Side-chain edits in a minibinder against creatinine amidohydrolase

The starting design was a 65-residue minibinder that laid its strands against a helical surface of creatinine amidohydrolase from Streptosporangiaceae. All structures and binding effects described here were computed, and none is an experimental finding.

Target sequence: MASRPGLADHSWTALPPSPCVLVPLGSTEQHGPHLPLHTDTTIATAVAEAAAARLRRARPDLNVLVAPAVAYGASGEHQGFPGTASIGAEALRFLLVELVRSLSGWAGRTVIVNGHGGNLRPLAAAVAHLRQEGHDVAWTPCETGDAAGTDSHAGHAETSLMLHLAPELVNMSRAEPGVSAPLAELMPGLVARGVAGVSPSGVLGDPTAASAEYGRHLLDRMAADVAGRAGHGRADGSGCLLRAEEAAWRT

Starting binder sequence: RRIVRTRTEVDGVTYVIVKVYSDNGRLLLFYVYKADSDFDDDFDDDDFEPDYDNPNIYYYNPGII

Here is the predicted structure of the unmutated complex.
Amino acid sequence: MASRPGLADHSWTALPPSPCVLVPLGSTEQHGPHLPLHTDTTIATAVAEAAAARLRRARPDLNVLVAPAVAYGASGEHQGFPGTASIGAEALRFLLVELVRSLSGWAGRTVIVNGHGGNLRPLAAAVAHLRQEGHDVAWTPCETGDAAGTDSHAGHAETSLMLHLAPELVNMSRAEPGVSAPLAELMPGLVARGVAGVSPSGVLGDPTAASAEYGRHLLDRMAADVAGRAGHGRADGSGCLLRAEEAAWRT
Amino acid sequence: RRIVRTRTEVDGVTYVIVKVYSDNGRLLLFYVYKADSDFDDDFDDDDFEPDYDNPNIYYYNPGII
């Protein structure tokens, strides 16, 4: 409880009216030999909390609250590794539909903050379905800025973030380079054989130069991005909130 | 925008990788599907919109963890 109460810290009578609810969405899955299984959940939660702090300053009218994270996602591509606990895409889709239906009874806007790439398809499908039903829901990725797609899993960015957020759970003595080819080129192998068939250590990237200082900088940048997206509320056809510069061009 | 398609084979199965670029060359989106699936509106439609309900299509955005 660092200084800002989350949704679940309130009794029901203390809730502000029509709050904007940020729902972190993560996973429980392998993250190489050096990172904990909850890495995606920890990052999505931290980004949502930092974005909420920004929104409280810039948009106090939204009454932003961060919900408990969804800590199990669609992680089937990681199933070849012990510790991975996937609920699958179908169950995740239904979970998100029902969760948002429930939130919509009292929340103003719901924003799902996604920390795991494998969640994308069921997340986007669930949000599109819910928007067709008339619910005020959208989603956003936690973008690290890896345009080349060479740092996709348990690499430099995620390791740096975790060194900042939970250094006691990171074992840098076990951090070794994994597979750094662009994700688009790896995808057929990932579909056919899972991550275990592509990268025996489970790492897609290179964590060896990771640092807590870079993690802090990256978290701040990701939080600003999510806060901007959630603040304007404009989304594309899949319900993904537009970056601030994209939203300005589409008005 | 510009759409680039390539093919590759893994374990005897042919996959299509589709990359979607902005006019200034930035990769906006990519997806992958099996060439022999009953998915028929991906190759010849420059106005393709993602079908996130189709389990035979694997979508990824660049720069997402």

The binder's strands placed Thr8, Val10, Tyr15, Ile17, Phe30, Val32, Tyr58 and Tyr60 on a largely nonpolar patch spanning target Leu183 to Ala192. From a loop, binder Tyr52 reached another target helix around Arg121. Binder Asp11, Arg26 and Asp53 formed salt bridges with target Arg193, Glu246 and Arg93, respectively. Each design was made from, and compared with, the best one so far, called the parent.

Changing aspartate 11 to tyrosine and arginine 26 to tryptophan was predicted to be unfavorable for binding. Both binder loops gave up a charge, so neither could keep its salt bridge to target Arg193 or Glu246. That loss may have outweighed any relief of repulsion between binder Arg26 and target Arg243, but the design could not be placed reliably on the target, and the two effects could not be separated. The parent was kept.

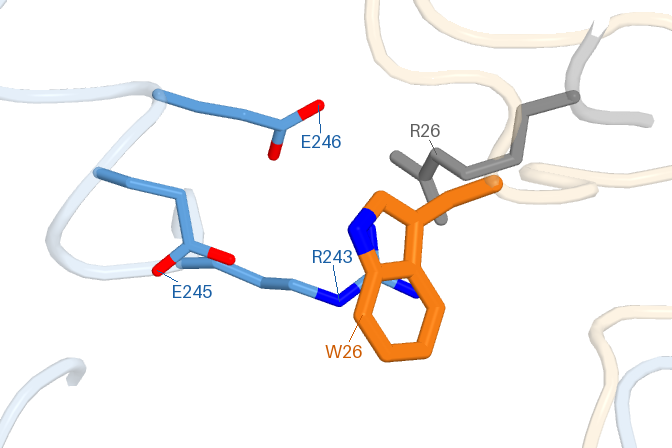
Arginine 26 to tryptophan, with the old side chain in gray, the new one in orange, and target Arg243, Glu245 and Glu246 in blue. Throughout, dashed lines are the polar contacts of just the one model drawn; the description keeps to bonds found in a majority of the models.

When tyrosine 15 to serine was tried, modelled binding dropped. In the parent, this ring on the second strand rested against target Pro188 and Val191. No dependable arrangement emerged for the new complex, but serine was probably too short and polar to cover those nonpolar side chains. The tyrosine stayed.

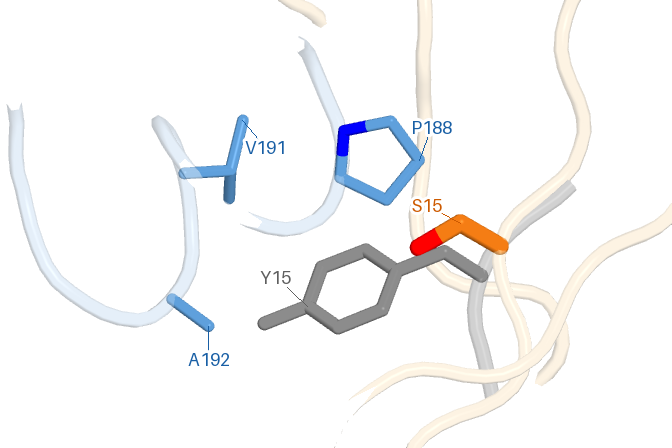
Tyrosine 15 to serine, beside target Pro188, Val191 and Ala192.

Glycine 63 to asparagine seemed to leave predicted affinity intact. The glycine, in the binder's tail, had only grazed the target loop from Cys142 to Thr144. Asparagine lay against target Glu143, Gly145 and Asp146, made a main-chain hydrogen bond with Thr144, and hydrogen-bonded to the backbone of Asp146 and Ala147. These bonds may only have repaid the cost of stripping water from polar groups. The edit was not carried forward.

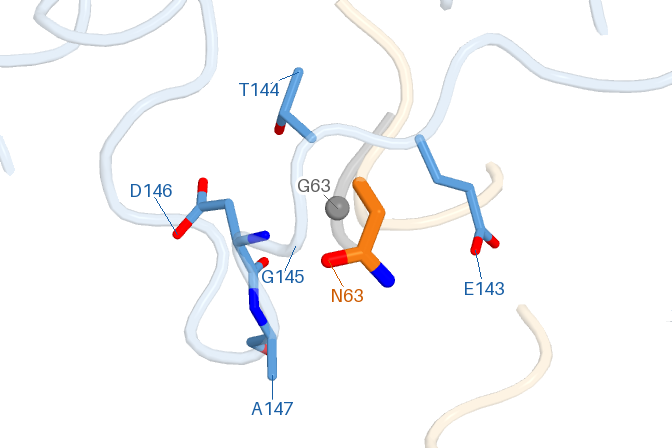
Glycine 63 to asparagine, with target residues Glu143 through Ala147.

The net result of isoleucine 64 to alanine was improved binding in the model. This tail residue had skimmed target Gly117 and Cys142, and alanine made similarly faint contact from Pro141 to Thr144. The gains lay elsewhere: binder Tyr52 formed a backbone hydrogen bond with target Arg121, binder Tyr59 met the same arginine, and binder Ile65 reached target Gly115. A smaller side chain may have let these residues settle closer. This design became the parent.

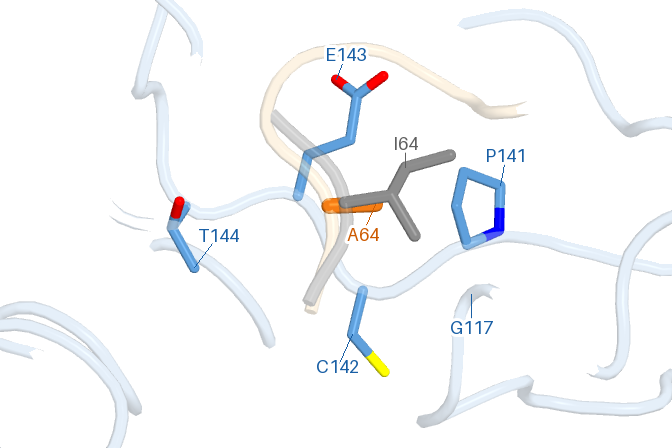
Isoleucine 64 to alanine, with target Gly117 and Pro141 through Thr144.

Following arginine 1 to methionine and aspartate 53 to asparagine, the complex was predicted to be more stable. Binder position 1 had no persistent target contact before or after. At loop position 53, the salt bridge to target Arg93 became a hydrogen bond, and elsewhere binder Val32 gained contact with target Pro188. That charge pair appeared dispensable, although the contacts did not reveal which edit helped. Both were carried forward.

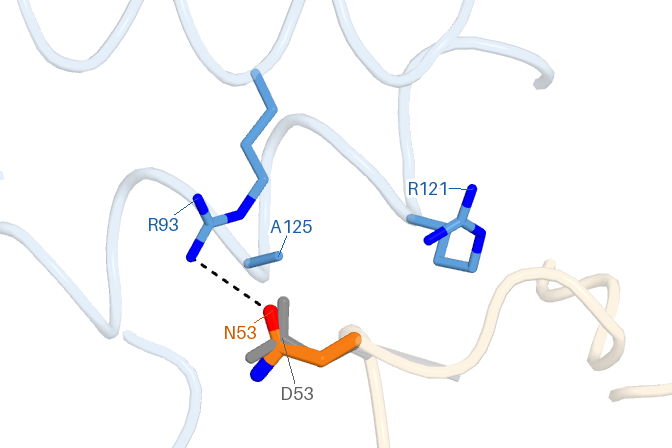
Aspartate 53 to asparagine, with target Arg93, Arg121 and Ala125.

Isoleucine 17 to leucine with leucine 28 to tyrosine was neutral for computed binding. On the second strand, Leu17 kept contact with target Ala184 but lost Pro188. On the third, position 28 exchanged a glancing approach to target Glu246 for a hydrogen bond with Asp236. Binder Tyr15 also picked up target Ala192. The gains and losses may have cancelled, and neither edit was retained.

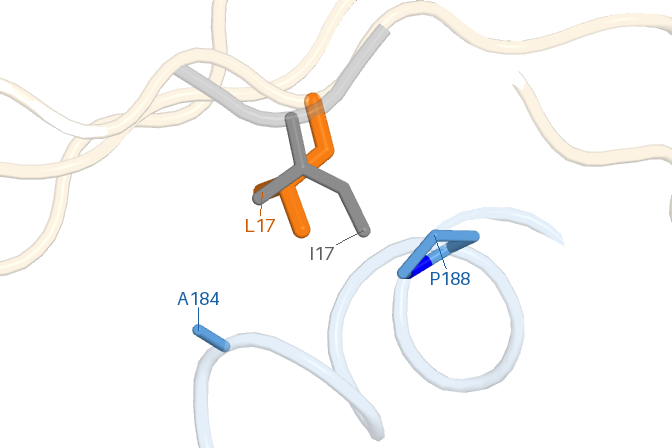
Isoleucine 17 to leucine, beside target Ala184 and Pro188.

When valine 32 to leucine and tyrosine 58 to isoleucine were tried together, predicted binding fell sharply. Both strand positions kept their partners, with Leu32 adding target Val191 and Ile58 adding target Met187, while binder Ile17 lost target Ala184. The contacts alone did not explain so large a fall. Crowding by the longer leucine or loss of the flat aromatic ring could have spoiled the fit, and the parent stood.

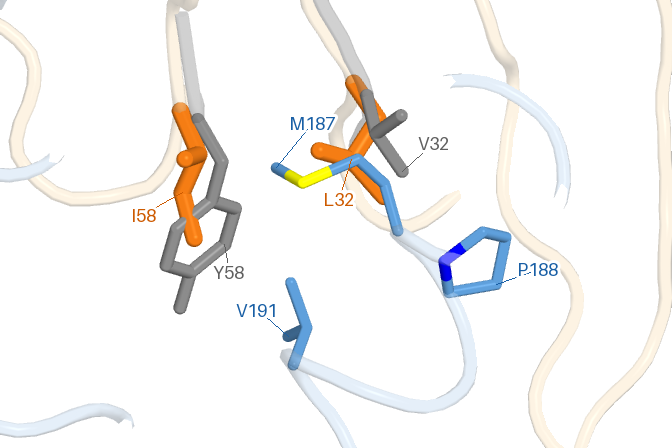
Valine 32 to leucine and tyrosine 58 to isoleucine, with target Met187, Pro188 and Val191.

Valine 10 to tryptophan with tyrosine 52 to alanine seemed to diminish modelled affinity greatly. Binder Val10 had sat against target Pro188 and Gly189, where tryptophan may have been too bulky. Binder Tyr52 had covered target Leu120, Arg121, Ala124, Ala125 and Ser238, a surface that alanine's methyl group could hardly span. The resulting binding geometry was uncertain, and either edit could have been responsible. Both were discarded.

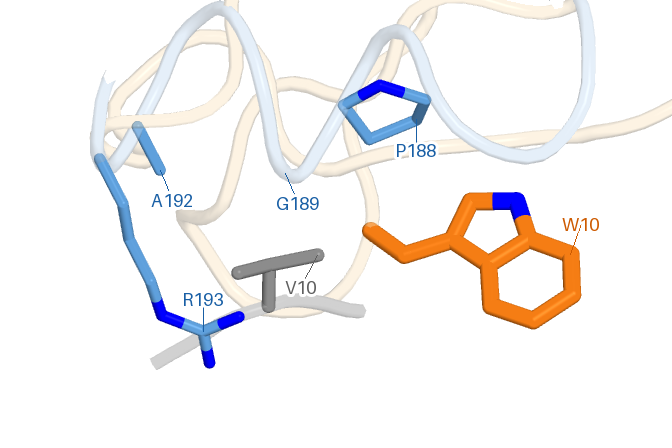
Valine 10 to tryptophan, overlaid on the parent's pose, with target Pro188, Gly189, Ala192 and Arg193.

The outcome of asparagine 61 to isoleucine and isoleucine 65 to serine was much poorer predicted binding. Binder Asn61 had rested on target Leu120 and Trp139. Binder Ile65 had nestled among target Ile43, Gly115, Cys142, Glu158 and Met222, its backbone hydrogen-bonded to that of Cys142. Serine would fill this partly nonpolar site poorly, but no trustworthy complex was obtained, and the edit at position 61 could equally have been at fault. The parent was unchanged.

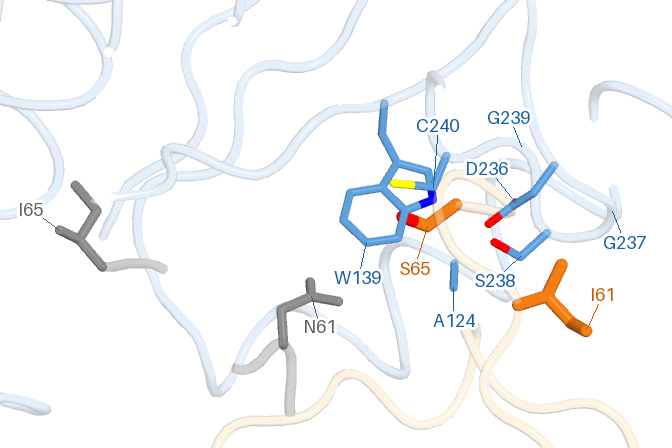
Isoleucine 65 to serine and asparagine 61 to isoleucine, overlaid on the parent's pose, with target Ala124, Trp139 and Asp236 through Cys240.

Following tyrosine 60 to tryptophan, the modelled complex was about equally stable. The larger ring on the fourth strand kept target Gly117 and Leu183 and extended to Gly118 and Met187. The site appeared to accept either aromatic residue, with no clear benefit from the extra coverage. The parent kept its tyrosine.

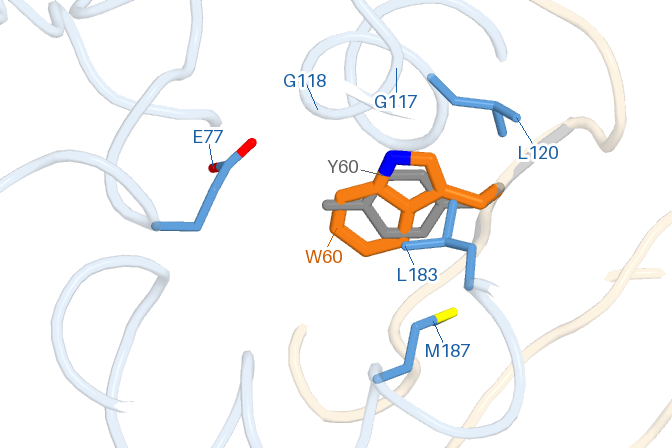
Tyrosine 60 to tryptophan, with target residues including Gly117, Gly118, Leu183 and Met187.

Asparagine 61 to valine was predicted to be strongly unfavorable for binding. The parent's contacts here, with target Leu120 and Trp139, might have suggested room for a nonpolar residue, yet the design found no well-defined position on the target and was dropped. Valine branches close to the backbone and lacks asparagine's amide, so it may have disturbed the shape of the binder's tail. Isoleucine shares both features, suggesting that it had contributed to the earlier loss.

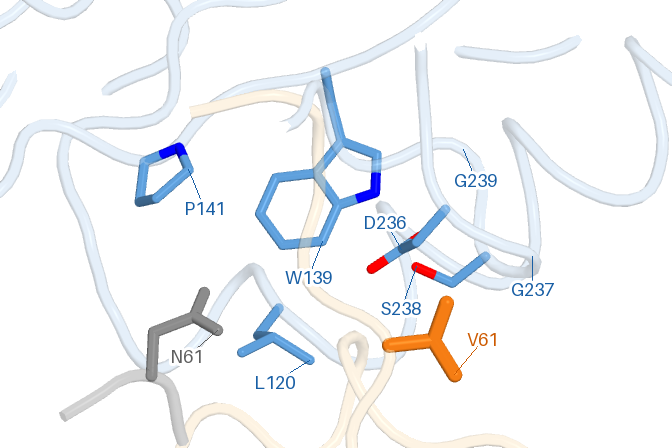
Asparagine 61 to valine, overlaid on the parent's pose, with target residues including Leu120, Trp139 and Pro141.

When arginine 26 to phenylalanine and tyrosine 60 to leucine were tried, computed binding dropped steeply. The first edit removed the charge that had paired with target Glu246, and the second removed the ring that had lain on target Gly117 and Leu183. The new complex was too uncertain to interpret. The result echoed the earlier aromatic replacement of binder Arg26, although neither design isolated that position. Neither edit was kept.

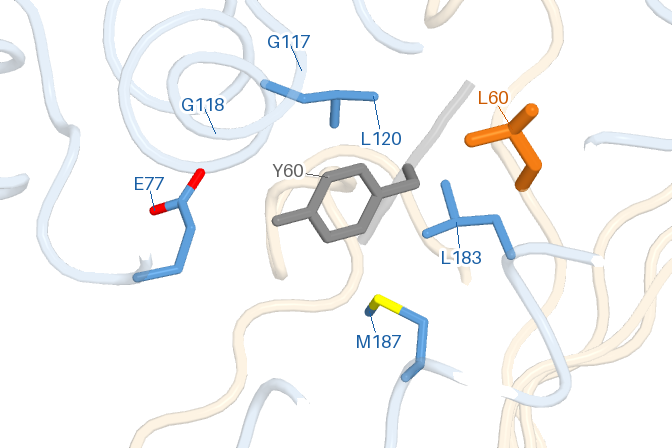
Tyrosine 60 to leucine, overlaid on the parent's pose, with target residues including Gly117, Leu183 and Met187.

Phenylalanine 30 to leucine with tyrosine 60 to tryptophan seemed to enhance predicted affinity. On the third strand, Leu30 touched target Leu183, Ala184 and Met187, just as phenylalanine had. Trp60 added target Met187 to Gly117 and Leu183, while binder Ile17 lost target Ala184 and binder Val32 lost target Pro188. Because tryptophan alone had been neutral in the same parent, the gain pointed to Leu30, by itself or in partnership. The smaller residue may have made room for the larger ring on their shared surface. This design became the parent.

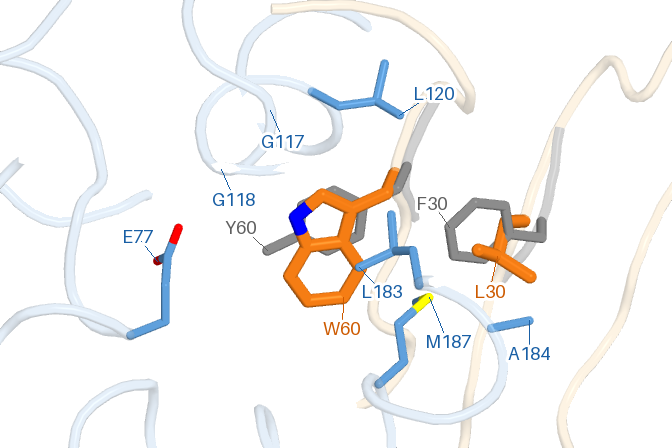
Phenylalanine 30 to leucine and tyrosine 60 to tryptophan, with target residues including Gly117, Leu183, Ala184 and Met187.

The net effect of leucine 30 to tryptophan and asparagine 54 to glutamine was far poorer binding in the model. Trp30 kept leucine's partners, and loop residue Gln54 turned a faint contact with target Arg121 into a backbone hydrogen bond. Binder Ile17 and Val32 regained their lost contacts, and binder Lys19 paired with target Glu185. However, binder Arg26 lost its salt bridges to target Glu143 and Glu246 and its contact with Arg243. Bulk at position 30 may have shifted the binder, though glutamine could not be excluded as a cause. The parent was retained.

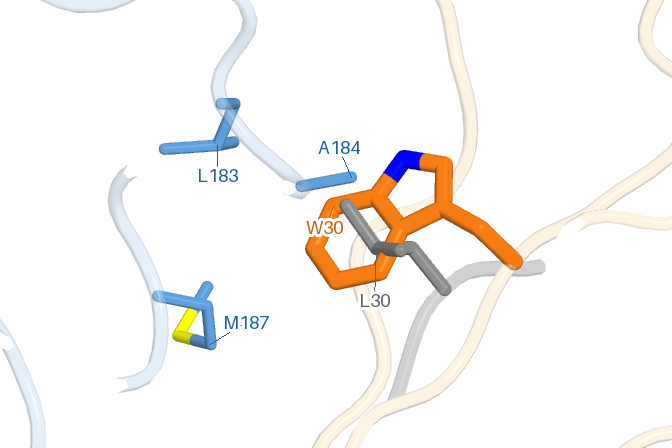
Leucine 30 to tryptophan, beside target Leu183, Ala184 and Met187.

Following tyrosine 58 to isoleucine and asparagine 61 to tyrosine, the complex was predicted to be much less stable. Binder Ile58 touched target Met187 as well as Val191, and binder Tyr61 reached beyond target Leu120 to Trp139 and Cys240. Binder Ile65 gained a main-chain hydrogen bond with target Gly117, but binder Tyr52 lost its bond to target Arg121. Both edited positions had featured in earlier large losses, so either could have mattered. The edits were set aside.

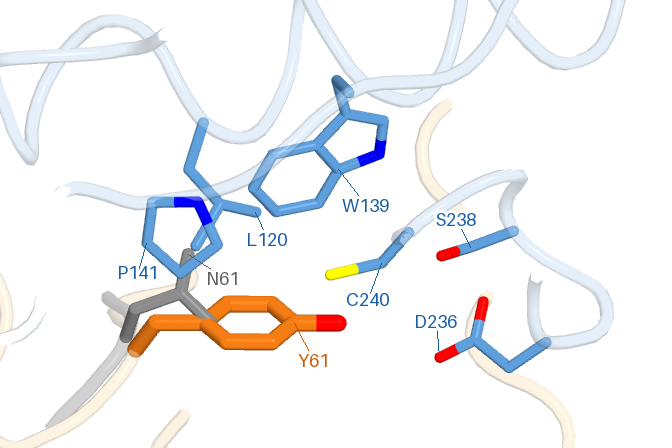
Asparagine 61 to tyrosine, with target residues including Leu120, Trp139 and Cys240.

The best design overall combined arginine 1 to methionine, phenylalanine 30 to leucine, aspartate 53 to asparagine, tyrosine 60 to tryptophan and isoleucine 64 to alanine. It was predicted to bind far better than the starting design, and its interface was modelled with confidence.

Final binder sequence: MRIVRTRTEVDGVTYVIVKVYSDNGRLLLLYVYKADSDFDDDFDDDDFEPDYNNPNIYYWNPGAI

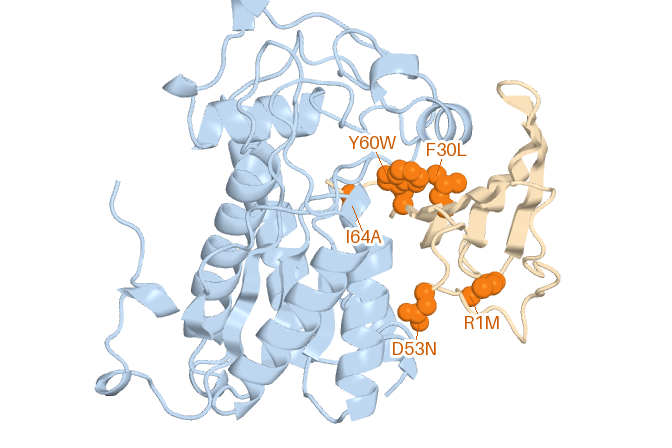
The whole final complex, with the target in pale blue, the binder in pale orange and the side chains that differ from the start as orange spheres.

The predictions favored a closely fitted nonpolar face against target Leu183 to Ala192, with tyrosine at binder position 15 and a medium-sized leucine at 30 alongside an aromatic ring at 60. Binder Val10, Val32 and Tyr58 supported that face, Tyr52 covered the helix around target Arg121, binder Ile65 lay against target Cys142, and binder Asp11 and Arg26 supplied complementary charges, although these residues were only tested in paired edits. In the tail, the predictions favored asparagine at 61 and a small residue at 64. They argued against serine at 15 and valine at 61 and, less directly, against other hydrophobic residues at 61, tryptophan at 10 or 30, and removing the rings at 52, 58 or 60. Added contacts alone were a poor guide to predicted binding.